Target, a DUF1059 domain-containing protein from Salegentibacter: MKVYHCRDAGFECKLEIHGDDKEEILRLAEIHALKVHGQEPSDQMREDMERLVRNEKHSPADDVKMNQ
Starting binder, a nanobody: EVQLLESGGGLVQPGGSLRLSCAASGRISSDGMVGWFRQAPGKGREFVATILLKTGVTYYGDSVKGRFTISRDNSKNTAYLQMNSLRAEDTAVYYCAADENKDILPSDPNVYAYWGQGTQVTVSS

In silico complex, binder last:
């Protein structure tokens, strides 16, 4: 399970994207950054976002957890 | 054409739980998404959560993460919203919405093609 937190990118934003598919997480994060925060896509922004995606063990019983 | 039907709403006490269902009567593309929005009286429609049907990736709004969980069962053409630790401010009509295009902003209600009629959730002593 992976997670992206919009606040980790420096925004006052509590949006979270969760899943096992990193590419889909990043695609949604880019759409969100552009449409909500006005950040144009770039190779540097994609690399920064990739570093912000965390690996996280997430059981059905756990609502919020950090890395293992 | 896809028709969406919400169910599972009702009256619950604060701290209680409800599970909402959104059943689709037609086929939604596996590249699509299903989301939940809510509207309290006199307020605009607020984004709650969305799930991508193919990958199960979930996208949660600001005010409900940690208490609500979105899921789906593609074999039943149904998405679910599990609502825990309910509060009075969660009182609203809850709408499911769907779109077949994954290149949309999930939190923007204006980009969803299909909408349900809504189910009332009331949290009151």
């Amino acid at each position: 399970m992976k997670v992206y937190h919009c606040r980790d990118a420096g925004f006052e934003c509590k949006l979270e994207i969760h899943g096992d598919d990193k590419e889909e997480i990043l695609r949604l994060a880019e759409i969100h950054a552009l449409k909500v925060h006005g950040q144009e896509p770039s190779d540097q922004m994609r690399e920064d976002m990739e570093r912000l995606v965390r690996n996280e063990k997430h059981s059905p019983a756990d609502d919020v957890k950090m890395n293992q | 054409e896809v028709q969406l039907l919400e169910s599972g709403g009702g009256l619950v006490q604060p701290g209680g739980s409800l599970r909402l269902s959104c059943a689709a009567s037609g086929r939604i593309s596996s590249d699509g998404m299903v989301g939940w929005f809510r509207q309290a009286p006199g307020k605009g429609r607020e984004f709650v959560a969305t799930i991508l049907l193919k990958t199960g990736v979930t996208y949660y709004g600001d005010s409900v993460k940690g208490r609500f969980t979105i899921s789906r069962d593609n074999s039943k053409n149904t998405a679910y919203l599990q609502m825990n630790s309910l509060r009075a401010e969660d009182t609203a009509v809850y709408y499911c919405a769907a779109d077949e295009n994954k290149d949309i902003l999930p939190s923007d209600p204006n980009v969803y093609a299909y909408w349900g009629q809504g189910t009332q959730v009331t949290v009151s002593s």

Both chains are numbered sequentially from their first residue, so the nanobody numbers won't match the usual antibody schemes. The structures and the outcomes I'll describe are all computed, expected from a structure prediction model, and real binding may look different.

The site has two parts. One is a target strand, E16 to G19, with K14 and L15 just before it. The other is a helical face running from E24 through I25, R27, L28, I31 and H32 to K35 and V36. It is a mixed surface: greasy residues, with charges of both signs among them.

In the starting model, the nanobody's CDR2 and the framework just after it ran along the strand. The backbones of T58 and Y60 hydrogen-bonded with those of H18 and E16. Y59 rested on L15, I17, L28 and H32. From CDR2, L52 covered L28, T55 met D21 and E24, and V57 covered I25. CDR3 lay over the helix, with K102 and D103 near its charges and L105 in a greasy patch further along. That was our first current lead.

## D103P

D103 sits in CDR3, and in the starting model it formed a salt bridge with the target's R27. This substitution put a proline there, which is rigid and uncharged.

The mutant underperformed in silico by a wide margin, so the starting design remained the current lead. The model gave no dependable placement for P103, so there were no new contacts to read. A likely reason is the loss of the negative charge facing R27.

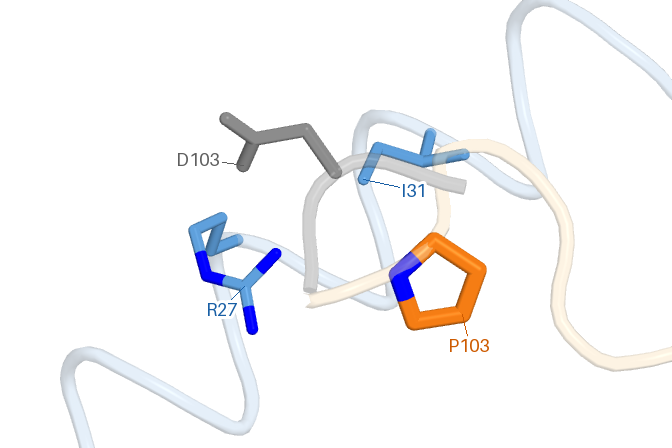
Substitution D103P near target residues R27 and I31, laid onto the earlier pose, with the old side chain in gray, the new one in orange and the target's residues in blue. The close-ups each come from a single predicted structure, whose polar contacts are dashed; a bond that most other predictions lack is treated as absent in the text.

## V57Q

V57 is in CDR2, where its small greasy side chain rested on the target's I25. Glutamine is longer and polar.

This substitution was predicted to weaken binding greatly, and the starting design stayed in front. Again the model offered no reliable position for the new residue. Probably a polar side chain was a poor partner for I25.

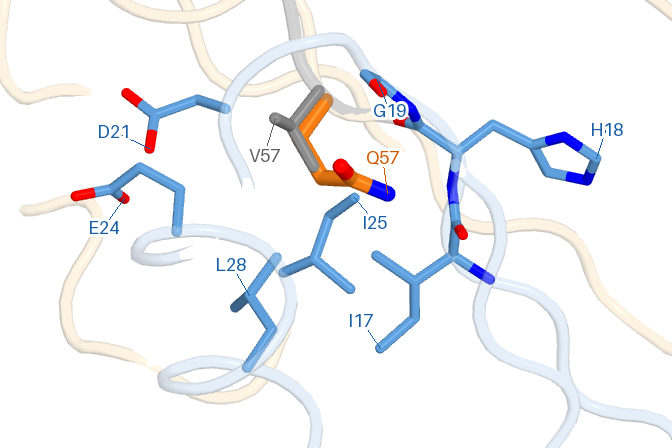
Substitution V57Q laid onto the earlier pose, with target residues including E24, I25 and L28.

## K102R

K102, in CDR3, had a busy spot. Its side chain made a salt bridge with the target's E24, its backbone hydrogen-bonded to R27, and its positive charge also sat close to R27's. The substitution swapped one positive residue for another.

In silico the mutant performed about level with the current lead, which therefore kept its place. R102 held every one of those contacts, the awkward closeness to R27 included, and V57 now also touched E24. The preserved charge probably explains why so little changed.

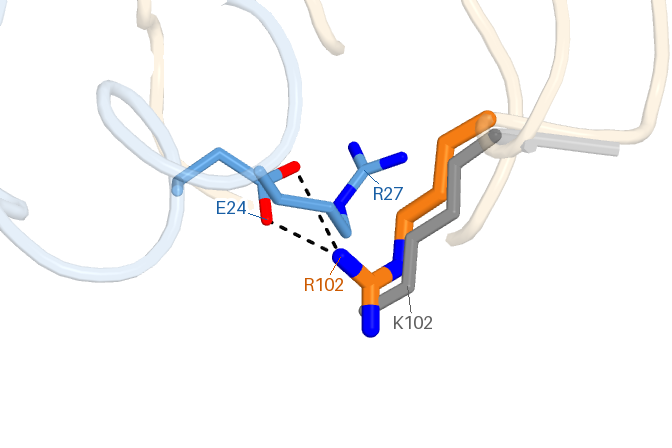
Substitution K102R beside target residues E24 and R27.

## Y59F, K102I, I104R

Here three substitutions came together. Y59 rested on L15, I17, L28 and H32 and hydrogen-bonded to H32; phenylalanine keeps the ring but drops the hydroxyl. K102 was the residue bridging to E24, and isoleucine has no charge. I104, in CDR3, only grazed L28 and I31 before arginine replaced it.

The mutant underperformed the starting design in silico by a wide margin and was not carried forward. None of the three new residues could be placed with confidence. Losing the positive charge opposite E24 may have contributed, but the trio can't be separated.

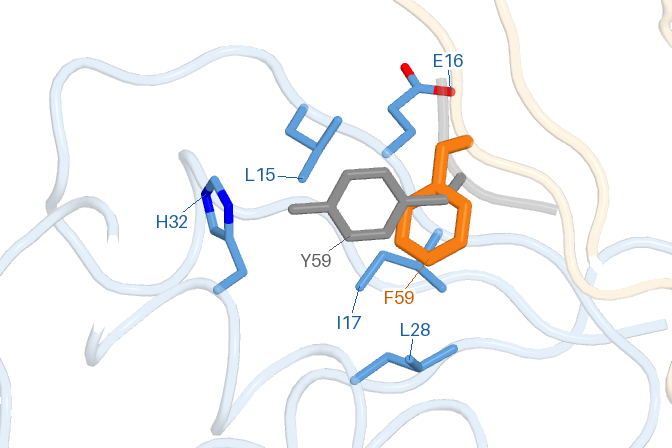
Substitution Y59F among target residues L15, E16, I17, L28 and H32.

## K102P, I104G, S107T

All three of these changes were in CDR3. K102 had its salt bridge with E24 and its backbone hydrogen bond to R27. I104 made only light contact with L28 and I31, and S107 had no steady contact with the target at all.

Binding was predicted to weaken greatly, so the current lead was still the starting design. No trustworthy interface came out of the model. Proline, like the isoleucine before it, took away the charge facing E24, which is one plausible cost; the shares of G104 and T107 remain unknown.

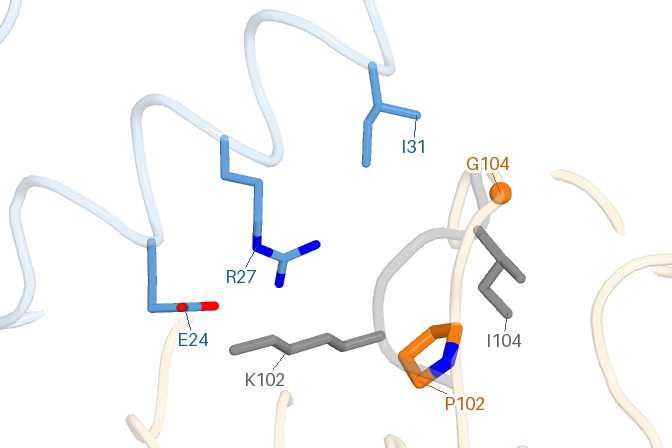
Substitutions K102P and I104G laid onto the earlier pose, with target residues E24, R27 and I31.

## L52K, T55V, G56L

Now to CDR2. L52 covered the target's L28, T55 rested against D21 and E24, and G56 just brushed H18. The substitutions brought in a charged lysine, a greasy valine and a much larger leucine.

This mutant fell far behind the current lead in silico, and the starting design went forward again. The model could not settle where the new side chains belonged. Putting a charge where leucine had met L28 is a reasonable suspect, though any of the three could have done the harm.

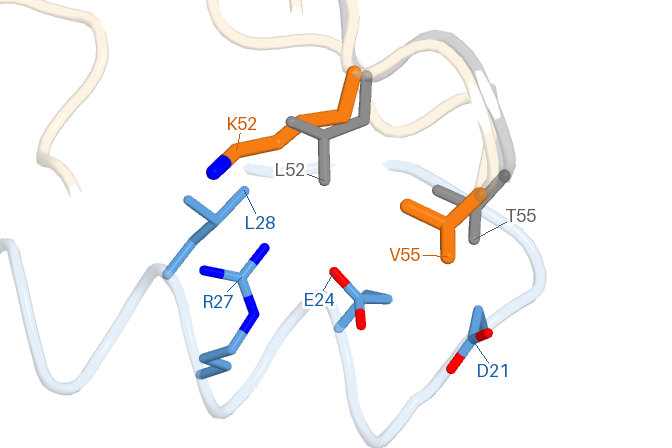
Substitutions T55V and L52K laid onto the earlier pose, with target residues D21, E24, R27 and L28.

## D103N

Back to D103 and its salt bridge with R27. Asparagine is nearly the same size and shape as aspartate, but it is neutral, so this was a clean test of the charge.

The substitution was predicted to weaken binding by a large margin, leaving the starting design as the current lead. N103 had no confident position, so its contacts can't be described. With size almost unchanged, the missing negative charge is the likeliest reason, in line with D103P.

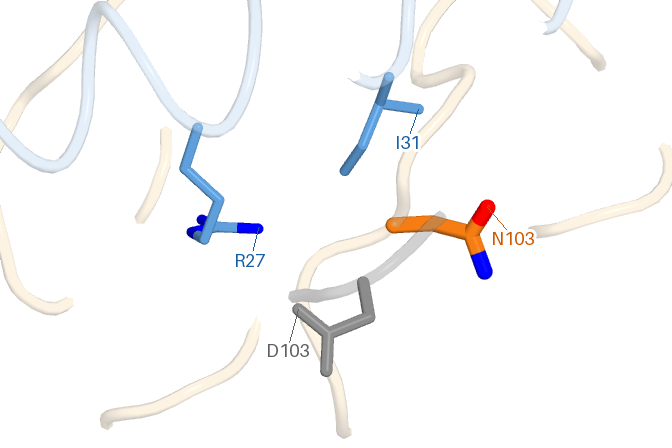
Substitution D103N laid onto the earlier pose, with target residues R27 and I31.

## L52T, V57I, D103E

In this mutant L52, on L28, became threonine. V57, on I25, became the slightly larger isoleucine. D103, bridged to R27, became glutamate, which keeps the charge on a longer side chain.

It underperformed in silico, and by a lot; the starting design was kept. The model gave no dependable interface here either. Threonine is smaller and more polar than leucine, so weaker cover over L28 may be part of it, but nothing here isolates one change.

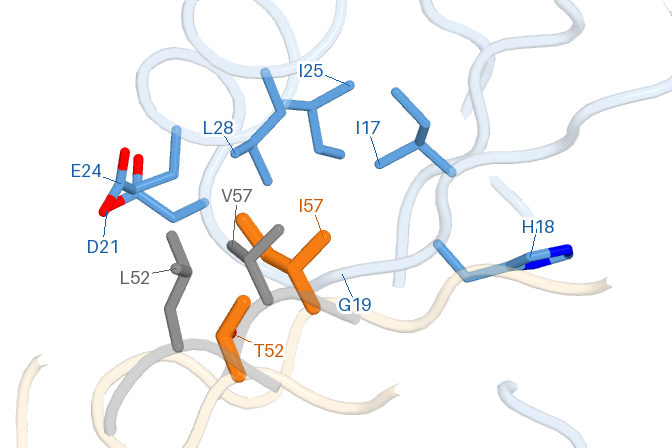
Substitutions V57I and L52T near target residues including I17, E24, I25 and L28.

## V57Y

V57 again, the small residue resting on I25. This time it was replaced alone, by tyrosine, which is much bulkier and aromatic.

The mutant was predicted to bind far more weakly than the current lead, still the starting design. Y57 could not be positioned reliably. Size is the simplest inference: a large ring may not fit where valine did.

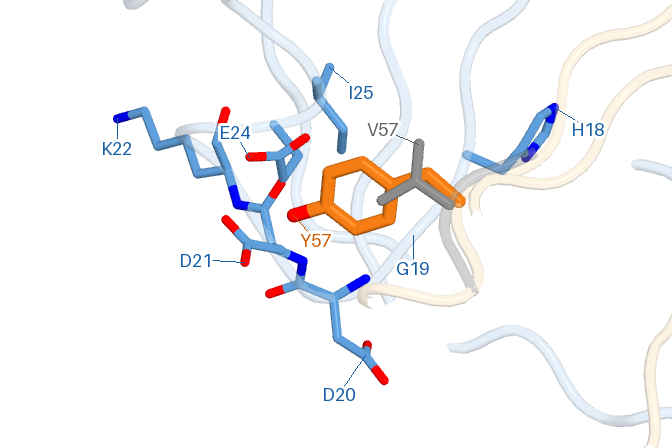
Substitution V57Y laid onto the earlier pose, with target residues including D21, E24 and I25.

## L105W

L105, in CDR3, rested on four residues of the target's helix: I31, H32, K35 and V36. Tryptophan is also hydrophobic, but far larger.

In silico this one underperformed badly, and the starting design remained the current lead. No believable set of contacts emerged for W105. The greasy character was still there, so the extra bulk is the likely problem.

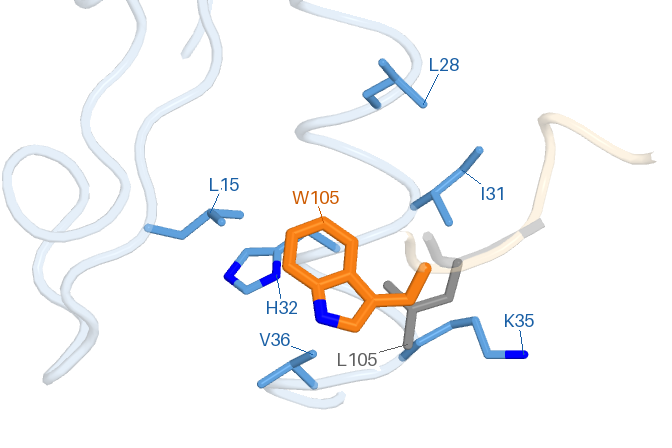
Substitution L105W near target residues L15, L28, I31, H32, K35 and V36.

## Y59Q

Y59 lay across L15, I17, L28 and H32, with a hydrogen bond to H32. The substitution gave up the aromatic ring for a smaller, polar glutamine.

Predicted binding was essentially unchanged, so the starting design kept its place. Yet the contacts had thinned. Q59 kept only L15 and I17, while nearby Y60 lost its backbone hydrogen bond with E16 and its contact with H18, and D62 lost a hydrogen bond to the backbone of L15. Those losses don't explain the level result.

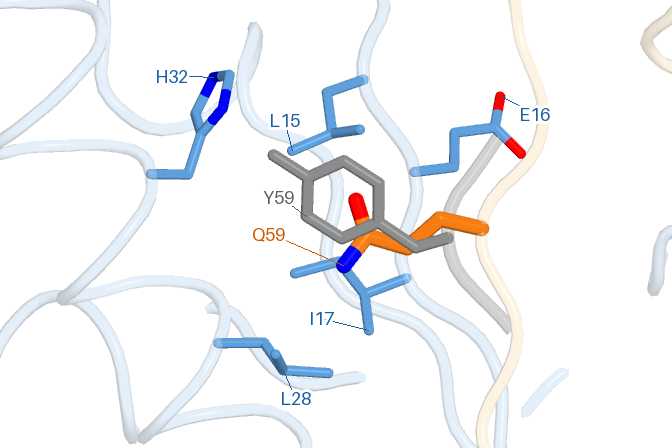
Substitution Y59Q among target residues L15, E16, I17, L28 and H32.

## L52M

L52, in CDR2, rested on the target's L28. Methionine is hydrophobic too, but longer and more flexible.

This mutant outperformed the starting design in silico and became the current lead. M52 touched E24 as well as L28. T55 gained a hydrogen bond to E24, V57 also reached E24, and the side chain of T58 hydrogen-bonded to the backbone of H18. K102 lost its salt bridge with E24. The longer side chain's wider reach is a plausible source of the gain.

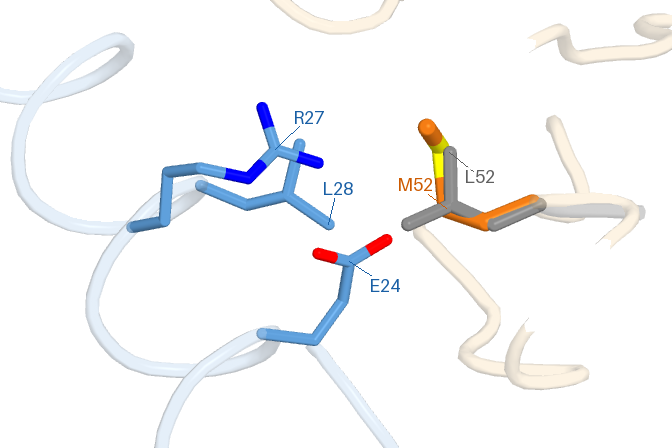
Substitution L52M beside target residues E24, R27 and L28.

## T55L, I104L, L105V

With M52 in place, three more positions changed. T55 rested on D21 and E24 and hydrogen-bonded to E24. I104 barely met I31. L105 still covered I31, H32, K35 and V36.

The combination was predicted to weaken binding greatly, and the M52 design stayed the current lead. The model found no confident home for the new residues. Leucine at 55 can't make threonine's side-chain hydrogen bonds, and valine at 105 is smaller than leucine; either could matter, and the test doesn't say which.

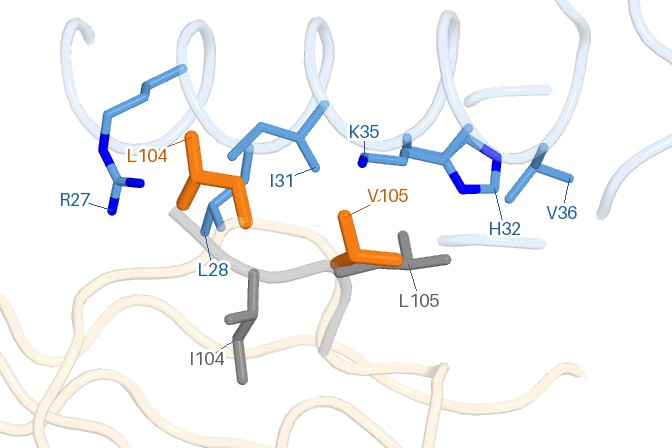
Substitutions L105V and I104L laid onto the earlier pose, with target residues including L28, I31, H32 and V36.

## M52I, T58I, I104G

M52 rested on E24 and L28. T58 paired with H18 through its backbone, and its side chain also hydrogen-bonded to H18's backbone. I104 only skimmed I31. The substitutions were two isoleucines and a glycine.

The trio outperformed the M52 design in silico and became the current lead. I52 kept both contacts, I58 kept the backbone pairing but not the side-chain bond, and G104 still grazed I31. K102 regained its salt bridge with E24, while D103 lost the one with R27. The restored charge pairing at E24 may have helped, but the contacts don't settle which substitution mattered. They also complicate the D103 story, since this design did better without that bridge.

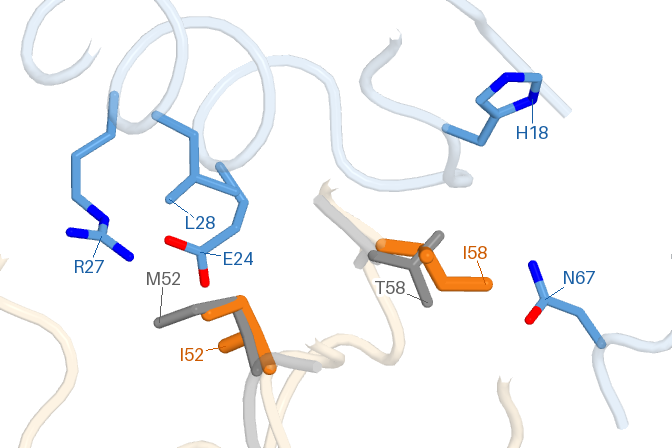
Substitutions M52I and T58I near target residues H18, E24, R27, L28 and N67.

## I52V, I58M, P106Y

I52 covered E24 and L28, I58 paired with H18 through its backbone, and P106, in CDR3, rested on L28. In came a shorter valine, a flexible methionine and a large tyrosine.

The mutant underperformed in silico by a wide margin, so the I52, I58, G104 design was retained. Its interface could not be modelled with confidence. Tyrosine's bulk beside L28 is one possible cause, but the three changes can't be told apart.

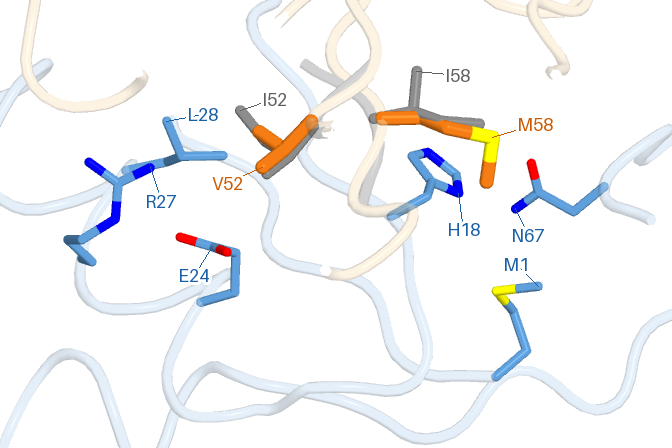
Substitutions I58M and I52V laid onto the earlier pose, with target residues including H18, E24 and L28.

## T55H, Y59R, L105I

T55 had its contacts with D21 and E24, including the hydrogen bond to E24. Y59 lay over L15, I17, L28 and H32, bonded to H32. L105 covered its four helix residues. They became histidine, arginine and isoleucine.

Predicted binding dropped sharply, and the current lead did not change. Once more, no reliable contacts could be drawn. Arginine would bring a charge among the greasy L15, I17 and L28, which may have hurt, though the other two changes share the suspicion.

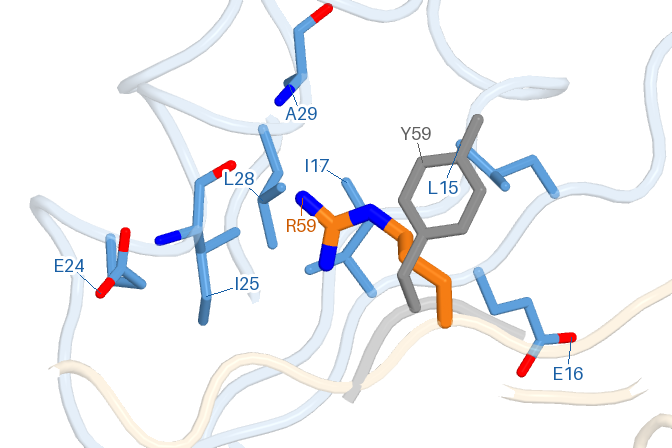
Substitution Y59R laid onto the earlier pose, with target residues including L15, I17 and L28.

## I51V, T55S, Y59Q

I51, in CDR2, had no steady contact with the target. T55 and Y59 had the contacts I've just described. Serine keeps threonine's hydroxyl, and Y59Q had been tried before, alone, in the starting design.

This mutant underperformed the current lead by a wide margin, which kept its place. Here the model did give a readable interface. S55 held all of T55's contacts, Q59 kept only L15 and I17, V57 picked up L28, and K65 came close to the target's R7, also positive. That repulsion may cost a little, but the contacts don't account for so large a drop.

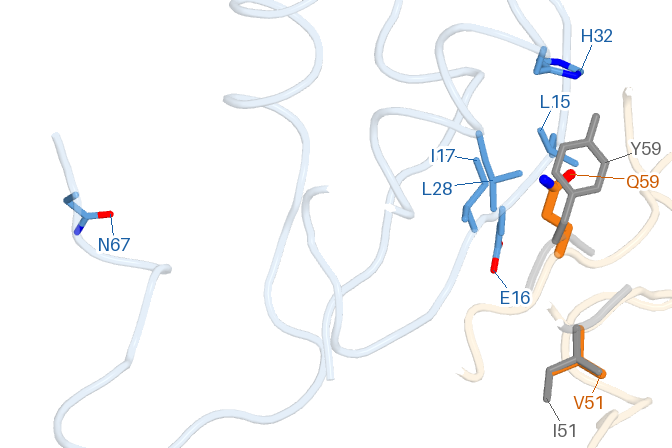
Substitutions Y59Q and I51V near target residues including L15, I17, L28 and H32.

## I51L, I52S, T55V

I51 had no steady contact, I52 rested on E24 and L28, and T55 met D21 and E24 with its hydrogen bond to E24. The substitutions were leucine, serine and valine.

In silico the mutant did far worse, and the current lead stood. The new residues had no dependable placement. Serine is small and polar, so it probably covered L28 poorly, while V55 gave up the hydroxyl; the two effects can't be separated.

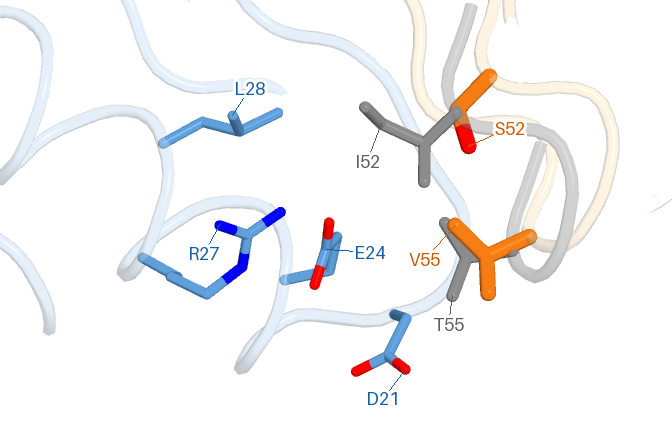
Substitutions T55V and I52S near target residues D21, E24, R27 and L28.

## The final design

The best design overall was the one carrying L52I, T58I and I104G relative to the start. It outperformed the starting nanobody by a large margin in silico, with a confidently modelled interface.

Final binder: EVQLLESGGGLVQPGGSLRLSCAASGRISSDGMVGWFRQAPGKGREFVATIILKTGVIYYGDSVKGRFTISRDNSKNTAYLQMNSLRAEDTAVYYCAADENKDGLPSDPNVYAYWGQGTQVTVSS

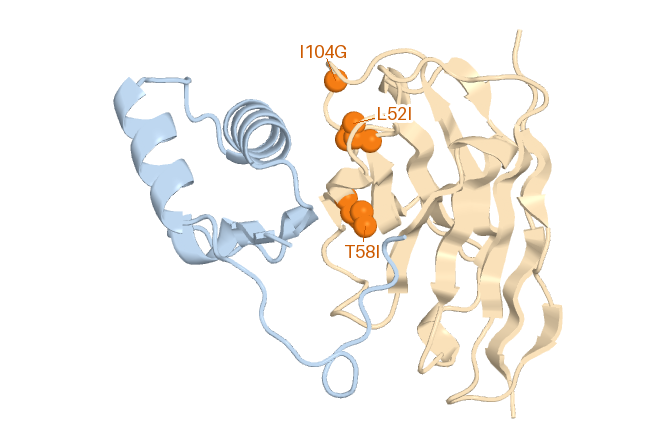
The whole final complex, with the target in pale blue, the binder in pale orange and the side chains that differ from the start as orange spheres.

## What this target wants from a binder

The predictions favored a CDR2 that runs along the target's strand, with the backbones of residues 58 and 60 pairing with H18 and E16. Isoleucine at 58 was compatible with that, though it was only tested alongside other changes.

At 52, facing L28 and E24, they favored a hydrophobic side chain with some length. Methionine beat leucine on its own, and isoleucine did well in a trio. Lysine, threonine, serine and valine all appeared in mutants that fell far behind, never alone.

At 57, against I25, valine was favored; glutamine and tyrosine each did badly alone. At 105, on the greasy patch around I31 and V36, leucine was favored and tryptophan was too much. Valine and isoleucine there remain unresolved.

At 102, near E24, a positive charge was favored, and lysine and arginine were nearly interchangeable. At 103, aspartate was best kept, since proline and asparagine each cost a lot. Its bridge to R27 can't be the whole reason, because the final design lacks it.

Threonine at 55 suits D21 and E24, but every replacement there came with others. Tyrosine at 59 makes the broadest contact, yet glutamine alone was neutral in the starting design, so its value is less certain than it looks. Position 104 touches little, and glycine was acceptable in the final design.

In short, the predictions favor fitted hydrophobic side chains over L28, I25 and the I31 to V36 patch, and a positive charge near E24. They advise against polar or oversized residues at 57, excess bulk at 105, and loss of the negative charge at 103.